Shaping a nanobody against the UPF0235 protein EDD80_10818

The target is the bacterial UPF0235 protein EDD80_10818.

Target sequence: MIQPHAEGVILFLHIQPGASTTEVAGLYGDSLKIRVHAPPVDGKANKALLDFLTKLFDVPRSRVQLLKGETGRKKSVLIRGISLPAAKAVLPEK

Starting nanobody, numbered sequentially along its chain: EVQLVESGGGVVQPGGSLRLSCVASRIFYRLNAMAWYRQTPGNQRDWLATILRNGITMYADSVKGRFTVSRDNAKNTVYLQMNSLRPEDTALYYCRDREYDYWGQGTLVTVSS

Folding the sequences together gives this model.
């Protein structure tokens, strides 16, 4: 779900687009499940996801970077400038 | 040192409601990412809900739709509104500061006829 990185943390996500609200929906295997209020087209879900992550982790948008999964539901995202313990504090538990 | 103090537990009938409170007792302490847990005898503590400083909430599936977490930063207090209570909700309920790992002592909720 989350790994340390030299600049912060990497999140491993499973995205469910087309939702009525953008929210953390729990865990999906070893990934964080996020419902996204955006159509599953043209990168709109990616933008909505990254905007949501800035609020979830309380970091500037410039510190949130999609690493993998631009066109798939499985994504990895780098969050810079946050420690692993601080990042874990905002995540759901099993 | 910070003390988290839960209150509002008691005995209620099935279908009833309770509102739990968690107050931080230190004057310069501000609530961070705060969470509620419960524990039944012989089991580990189960995570129920988290509320972030900015008001974002998350819930375990077992309580989503029945429990609501909220906060009042002016009172340094987090609440858990529990509706439609079931006998399975009988447990010792704890609040926790997830960033600094402070725990309260717990408040007992008993759902029984």
């Amino acid at each position: 779900m989350i790994q340390p990185h030299a600049e912060g943390v990497i999140l491993f996500l499973h995205i469910q687009p087309g939702a009525s609200t953008t929210e953390v929906a729990g865990l999906y295997g070893d990934s964080l499940k996020i419902r996204v209020h955006a159509p599953p087209v043209d990168g709109k879900a990616n933008k909505a996801l990254l905007d949501f992550l800035t609020k979830l982790f309380d970091v500037p948008r410039s510190r949130v970077q999609l690493l993998k999964g631009e066109t798939g539901r499985k994504k990895s995202v780098l969050i810079r400038g946050i420690s692993l313990p601080a990042a874990k504090a905002v995540l759901p538990e099993k | 040192e910070v003390q988290l103090v839960e209150s509002g537990g008691g005995v209620v009938q099935p279908g009833g409601s309770l509102r739990l409170s968690c107050v931080a007792s230190r004057i310069f302490y501000r609530l961070n990412a705060m969470a509620w847990y419960r524990q039944t005898p012989g089991n580990q503590r189960d995570w129920l809900a988290t509320i972030l400083r900015n008001g974002i909430t998350m819930y375990a599936d077992s309580v989503k739709g029945r429990f609501t977490v909220s906060r009042d930063n002016a009172k340094n207090t987090v609440y858990l509104q529990m509706n439609s209570l079931r006998p399975e909700d009988t447990a010792l309920y704890y609040c926790r500061d997830r960033e600094y790992d402070y725990w309260g002592q717990g408040t007992l909720v008993t759902v029984s006829s």

All structures and binding outcomes here are computational predictions, not measurements.

Round 1 tests F28->I. Relative to the starting design, it seems to leave predicted complex formation about the same. Neither the aromatic ring nor the branched isoleucine at this CDR1 position keeps a contact with the target, which probably explains the indifference. The starting design remains the running best.

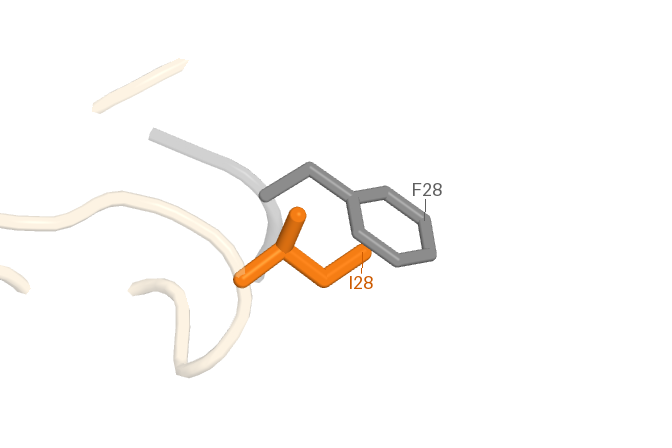
F28->I, with the old side chain gray and the new one orange; target residues, blue in the close-ups, are too distant to appear here. Here and below, any dashes link polar atoms that lie close in one sampled model; the discussion ignores those that don't recur across predictions.

Round 2 introduces Y29->F/R98->K/Y100->R, which confers improved predicted binding, judged against the running best. Binder positions 29 and 100 make no lasting target contact before or after. In CDR3, R98 hydrogen bonds to the backbone of target K88, A89 and L91 and forms a salt bridge with target E93. Lysine, still positive but with fewer hydrogen bond donors, keeps the bridge and the bonds to A89 and L91. Binder E99 also gains contact with target A86. No single mutation can take the credit, and all three carry forward.

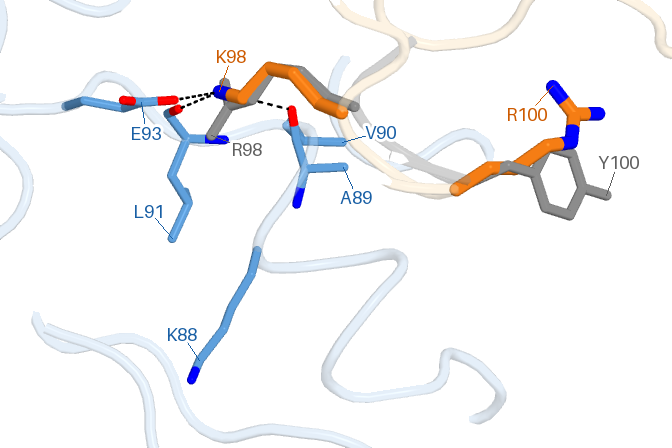
R98->K/Y100->R with target K88, A89, V90, L91 and E93.

In round 3, the predicted effect of A33->Y/T50->N/I56->W on binding is roughly neutral. Binder Y33 rests against target A89, as alanine does. In CDR2, T50 only grazes that residue, whereas N50 hydrogen bonds to the backbone of target V90 and L91. Binder W56 keeps the isoleucine's contacts with target K55 and L56 and adds F52. However, binder K98 loses its bond to target A89, so gains and losses may cancel. The running best is unchanged.

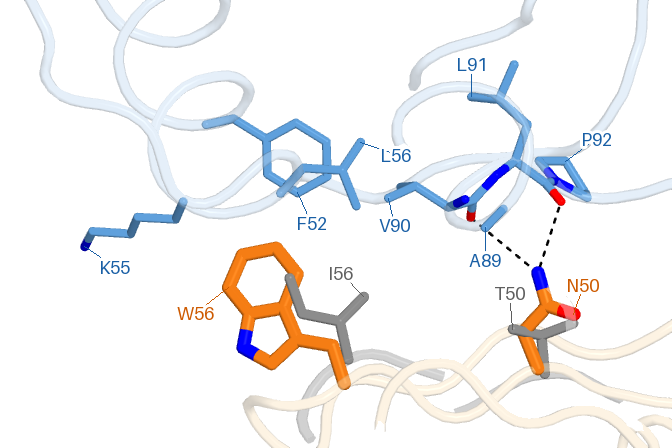
T50->N/I56->W with target F52, K55, L56 and A89 through P92.

Round 4 makes the CDR3 mutation E99->P in the binder, which strengthens predicted binding. Glutamate lies against target A86, while proline meets A89, and binder A33 loses its own contact with A89. Proline removes a charge and restricts the backbone, but the contacts alone do not explain the gain. P99 joins the running best.

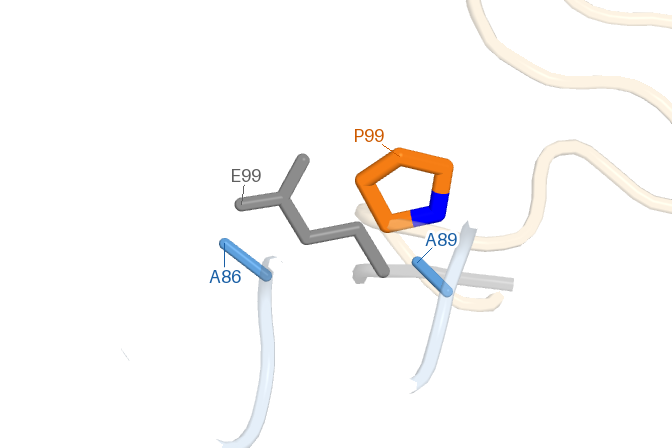
E99->P with target A86 and A89.

Round 5 is L52->D/R96->P/K98->R, and the computed call is far worse. The variant cannot be placed reliably on the target. In the running best, which stays, binder L52 lies against hydrophobic target L56 and V90, while binder R96 and K98 both pair with target E93. Putting a carboxylate in the nonpolar patch and removing one salt bridge are both plausible causes.

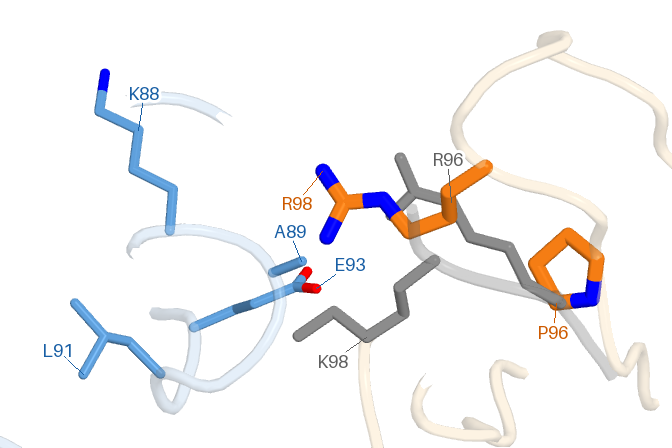
R96->P/K98->R, overlaid on the earlier design's pose, with target K88, A89, L91 and E93.

Round 6 tests N54->K/I56->V/P99->F. Relative to the running best, it seems to strongly disfavor complex formation in the model. In CDR2, N54 hydrogen bonds to the backbone of target K55. Its replacement forms a salt bridge with target D58 instead, and binder R53 gains one too. Binder V56 still touches target K55 and L56, and F99 meets target A86 rather than A89. Meanwhile binder M58 loses target V90 and L91, suggesting that the new charge pairs do not repay the lost hydrophobic contact. The mutations are dropped.

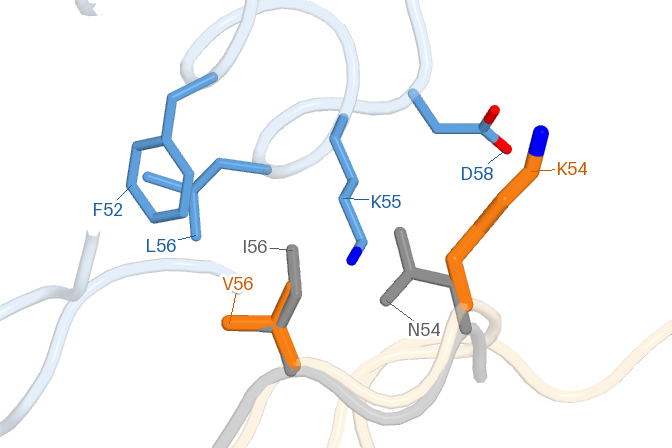
N54->K/I56->V with target F52, K55, L56 and D58.

In round 7, judged against the running best, N54->T/I56->F/M58->L confers greatly diminished predicted binding and is set aside. No dependable complex emerges, so only the old contacts can be read. Binder N54 and I56 engage the target helix around K55, and M58 reaches target V24, V90, L91 and P92. Branched leucine may fit that surface less well than flexible methionine, though any of the three mutations could be responsible.

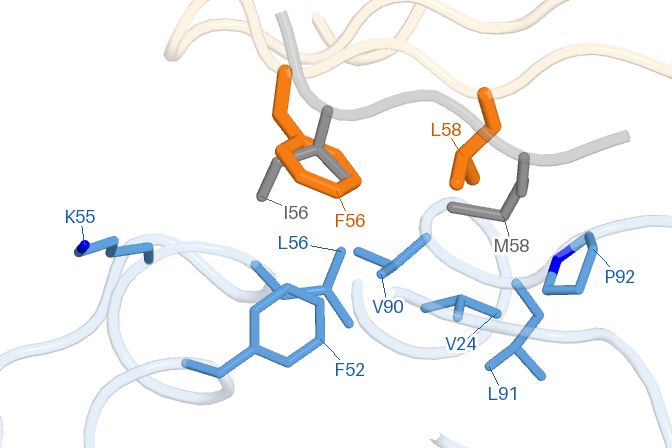
I56->F/M58->L with target V24, F52, K55, L56 and V90 through P92.

In round 8, the effect of R30->S/N54->V/P99->D on predicted binding is strongly positive. Position 30 in CDR1 has no stable target contact with either side chain. Binder V54 trades the asparagine's backbone hydrogen bond for packing against target K55, whose long aliphatic stem can suit a small nonpolar partner. Binder D99 only brushes target A89, where proline makes fuller contact.

Elsewhere, binder A33 regains target A89, binder I56 adds target F52, and binder K64 no longer sits near the likewise positive target R35. Better packing and less repulsion may both contribute, but the mutations are not tested separately. All three enter the running best.

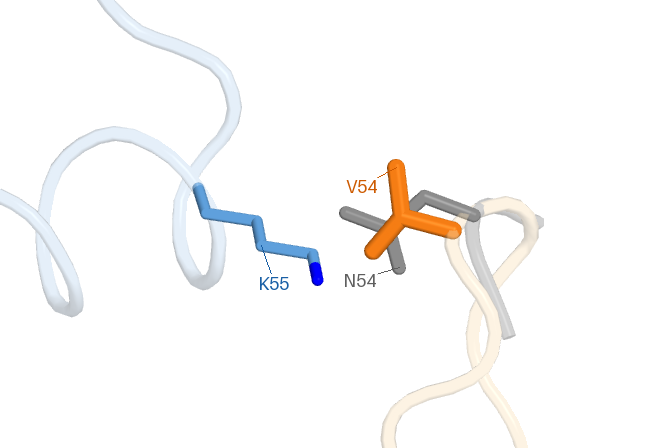
N54->V with target K55.

Round 9 spans all three CDRs with A33->V/M58->V/D99->I, which greatly weakens predicted binding. Binder positions 33 and 99 meet target A89 much as before. The shorter V58 keeps target V24 and P92 but loses V90 and L91, echoing round 6 and suggesting that methionine's reach matters. Binder K98 also loses its bond to target L91, and binder K64 again approaches target R35. The running best stands.

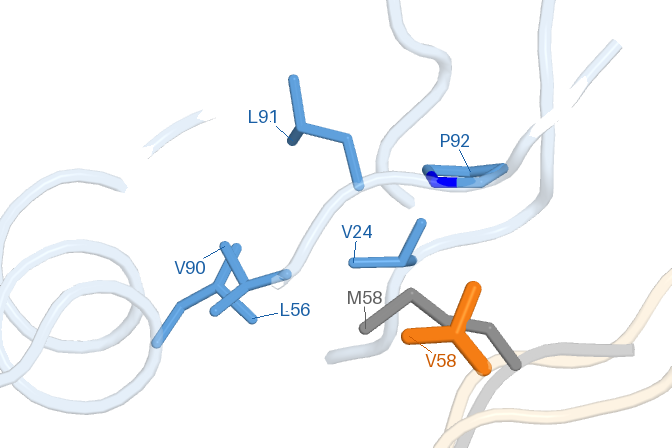
M58->V with target V24, L56, V90, L91 and P92.

For round 10, L52->F/K98->L/D99->F, the predicted call is much worse, and nothing is kept. The model finds no trustworthy binding arrangement. Leucine cannot reproduce binder K98's salt bridge to target E93 or its side chain's capacity for hydrogen bonding. Phenylalanine may also be too bulky where binder L52 meets target V90, while the replaced D99 has only a glancing contact to lose.

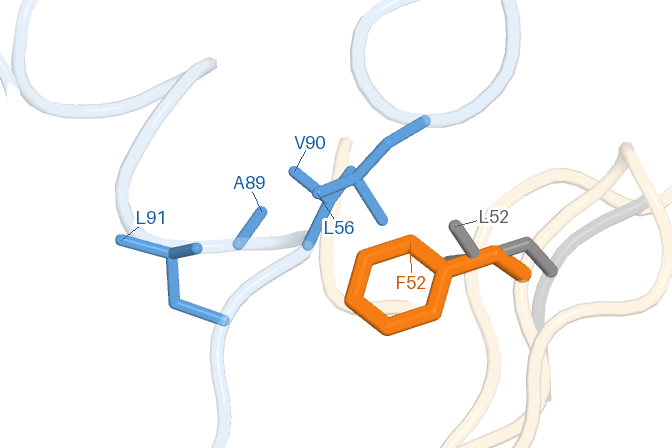
L52->F, overlaid on the earlier design's pose, with target L56, A89, V90 and L91.

Round 11 changes CDR2 with T50->I/L52->Y/V54->Q. Relative to the running best, this is predicted to strongly disfavor complex formation. The original residues lie by target A89, V90 and K55, respectively, and the variant's placement is too uncertain to give new contacts. Every replacement is larger, so crowding is one possible reason. The variant is discarded.

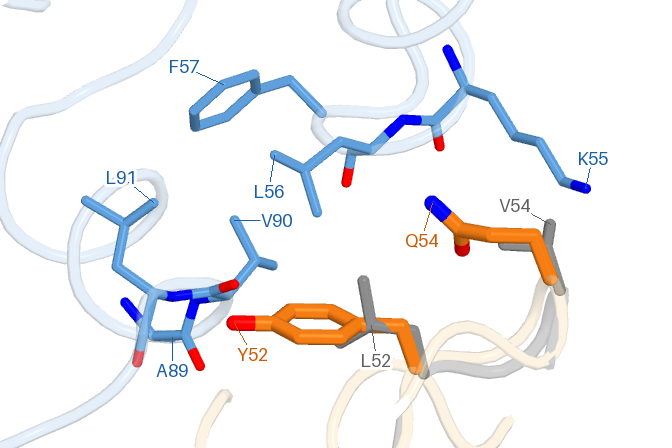
L52->Y/V54->Q, overlaid on the earlier design's pose, with target K55 through F57 and A89 through L91.

In round 12, A33->Y/L52->F/I56->T confers far poorer predicted binding than the running best, which is retained. There is no reliable complex to inspect. Tyrosine at binder position 33, beside target A89, is tolerated in the combination of round 3, so suspicion falls more on the other two mutations. One puts a ring where leucine meets target V90, and the other offers a smaller, polar side chain to target F52, K55 and L56.

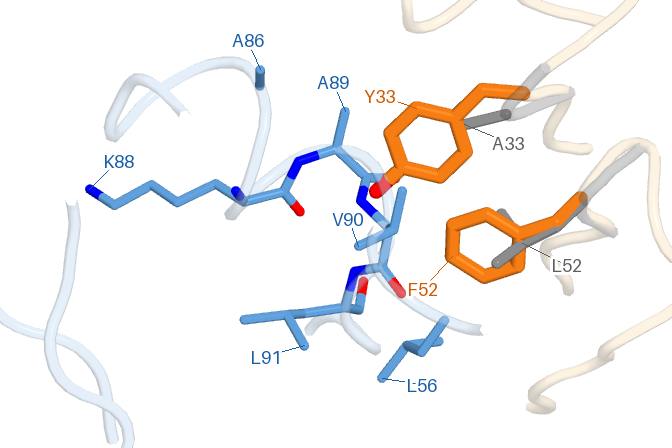
A33->Y/L52->F, overlaid on the earlier design's pose, with target L56, A86 and K88 through L91.

In round 13, the computed effect of L52->Y/V54->Y/R96->H on binding is strongly negative. Aromatic rings replace the aliphatic side chains touching target V90 and K55. Histidine, shorter than arginine and mostly uncharged, is unlikely to preserve the salt bridge to target E93. These remain inferences, since the bound orientation is unresolved. The running best holds.

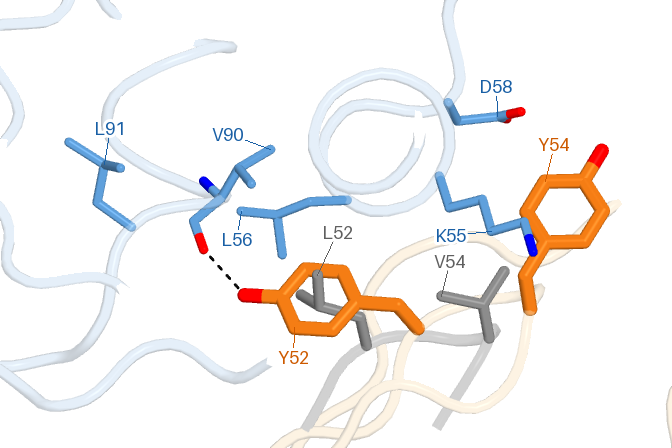
L52->Y/V54->Y with target K55, L56, D58, V90 and L91.

Round 14 alters CDR2 and CDR3 with L52->V/I56->R/K98->D, which sharply weakens modelled binding and is not carried forward. No convincing complex forms in the prediction. Aspartate would face target E93 with a like charge where lysine makes a salt bridge. Arginine also brings charge toward nonpolar target F52 and L56, and valine shortens the reach to target V90. Any of these could contribute.

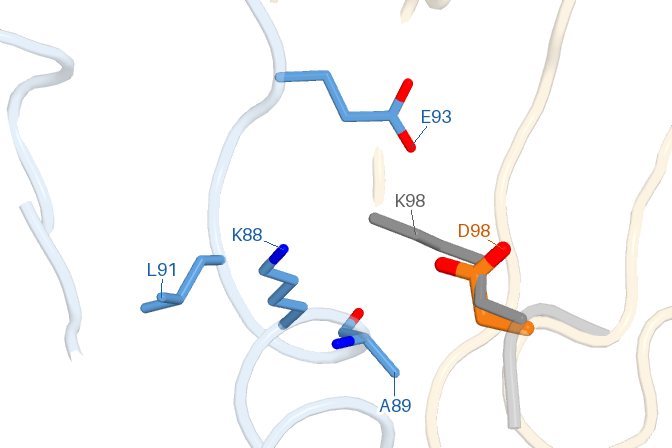
K98->D, overlaid on the earlier design's pose, with target K88, A89, L91 and E93.

Round 15 tests T50->I alone, and the computed call is far worse. Binder T50 has only a faint contact with target A89, yet replacing it leaves no reliably placed complex, so the contacts do not explain the size of the loss. Since asparagine is tolerated in round 3, bonding to the target backbone, this position may need a compact polar group. The mutation could also account for round 11 by itself. Threonine stays.

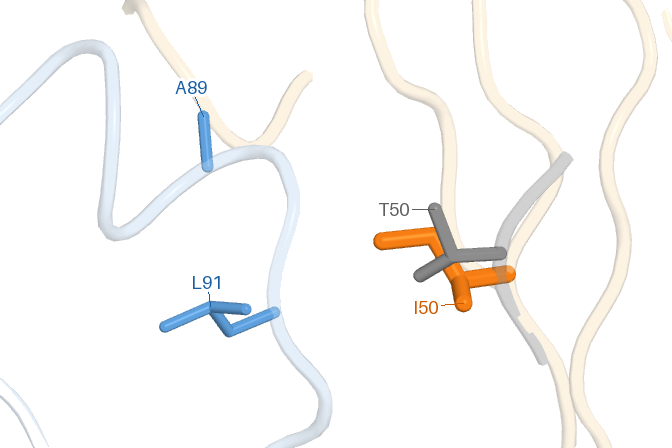
T50->I with target A89 and L91.

Round 16 tests N32->S/A33->I/I56->L. Relative to the running best, it seems to strongly disfavor predicted complex formation. Binder S32 gives up the asparagine's light touch on target V90, while I33 still meets target A89. Binder L56 keeps target F52 and L56 but loses K55, and binder M58 loses target V90. Side chain shape may therefore matter even when hydrophobic character is preserved. The mutations are dropped.

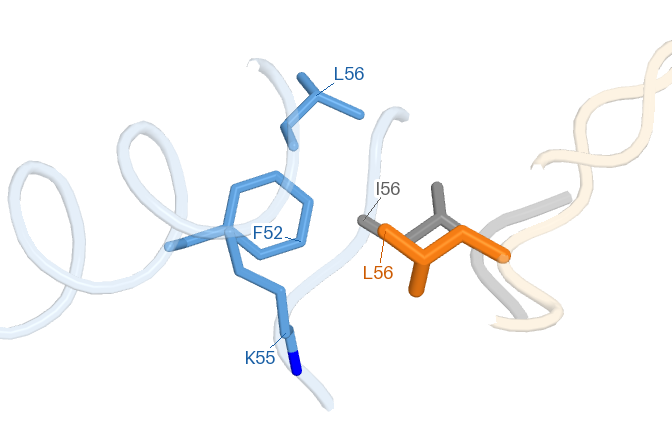
I56->L with target F52, K55 and L56.

The overall best is the round 8 design, which differs from the start by Y29->F/R30->S/N54->V/R98->K/E99->D/Y100->R. Its interface is modelled with confidence, and its predicted binding is far better than that of the starting design.

Final sequence: EVQLVESGGGVVQPGGSLRLSCVASRIFFSLNAMAWYRQTPGNQRDWLATILRVGITMYADSVKGRFTVSRDNAKNTVYLQMNSLRPEDTALYYCRDKDRDYWGQGTLVTVSS

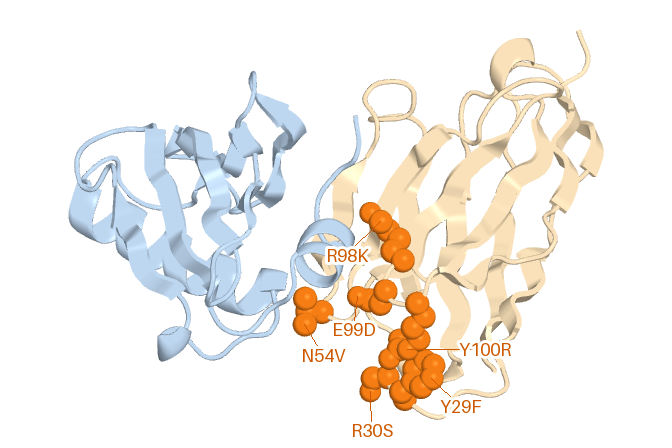
The whole final complex, with the target pale blue, the binder pale orange and the side chains that differ from the start as orange spheres.

The predictions favor a binder that surrounds target E93 with complementary groups. Binder R96 and K98 supply positive charge, with K98 also bonding to the backbone of target A89 and L91. In the binder framework, Y37 hydrogen bonds to target E93 and W47 lies against P92 and E93, although neither is varied here.

Beside this polar cluster, the predictions favor aliphatic side chains of fitting size: binder A33 against target A89, L52 against target V90, V54 against target K55, I56 across target F52, K55 and L56, and the long M58 across target V24 and V90 through P92. Binder position 50 appears to suit a small polar residue.

The clearest thing to avoid is isoleucine at position 50, the only loss traced to one mutation. Combined mutations also argue against removing positive charge at binder positions 96 or 98, placing rings or charge at 52, and shortening M58. Extra hydrogen bonds or salt bridges do not guarantee better predicted binding when existing contacts are lost.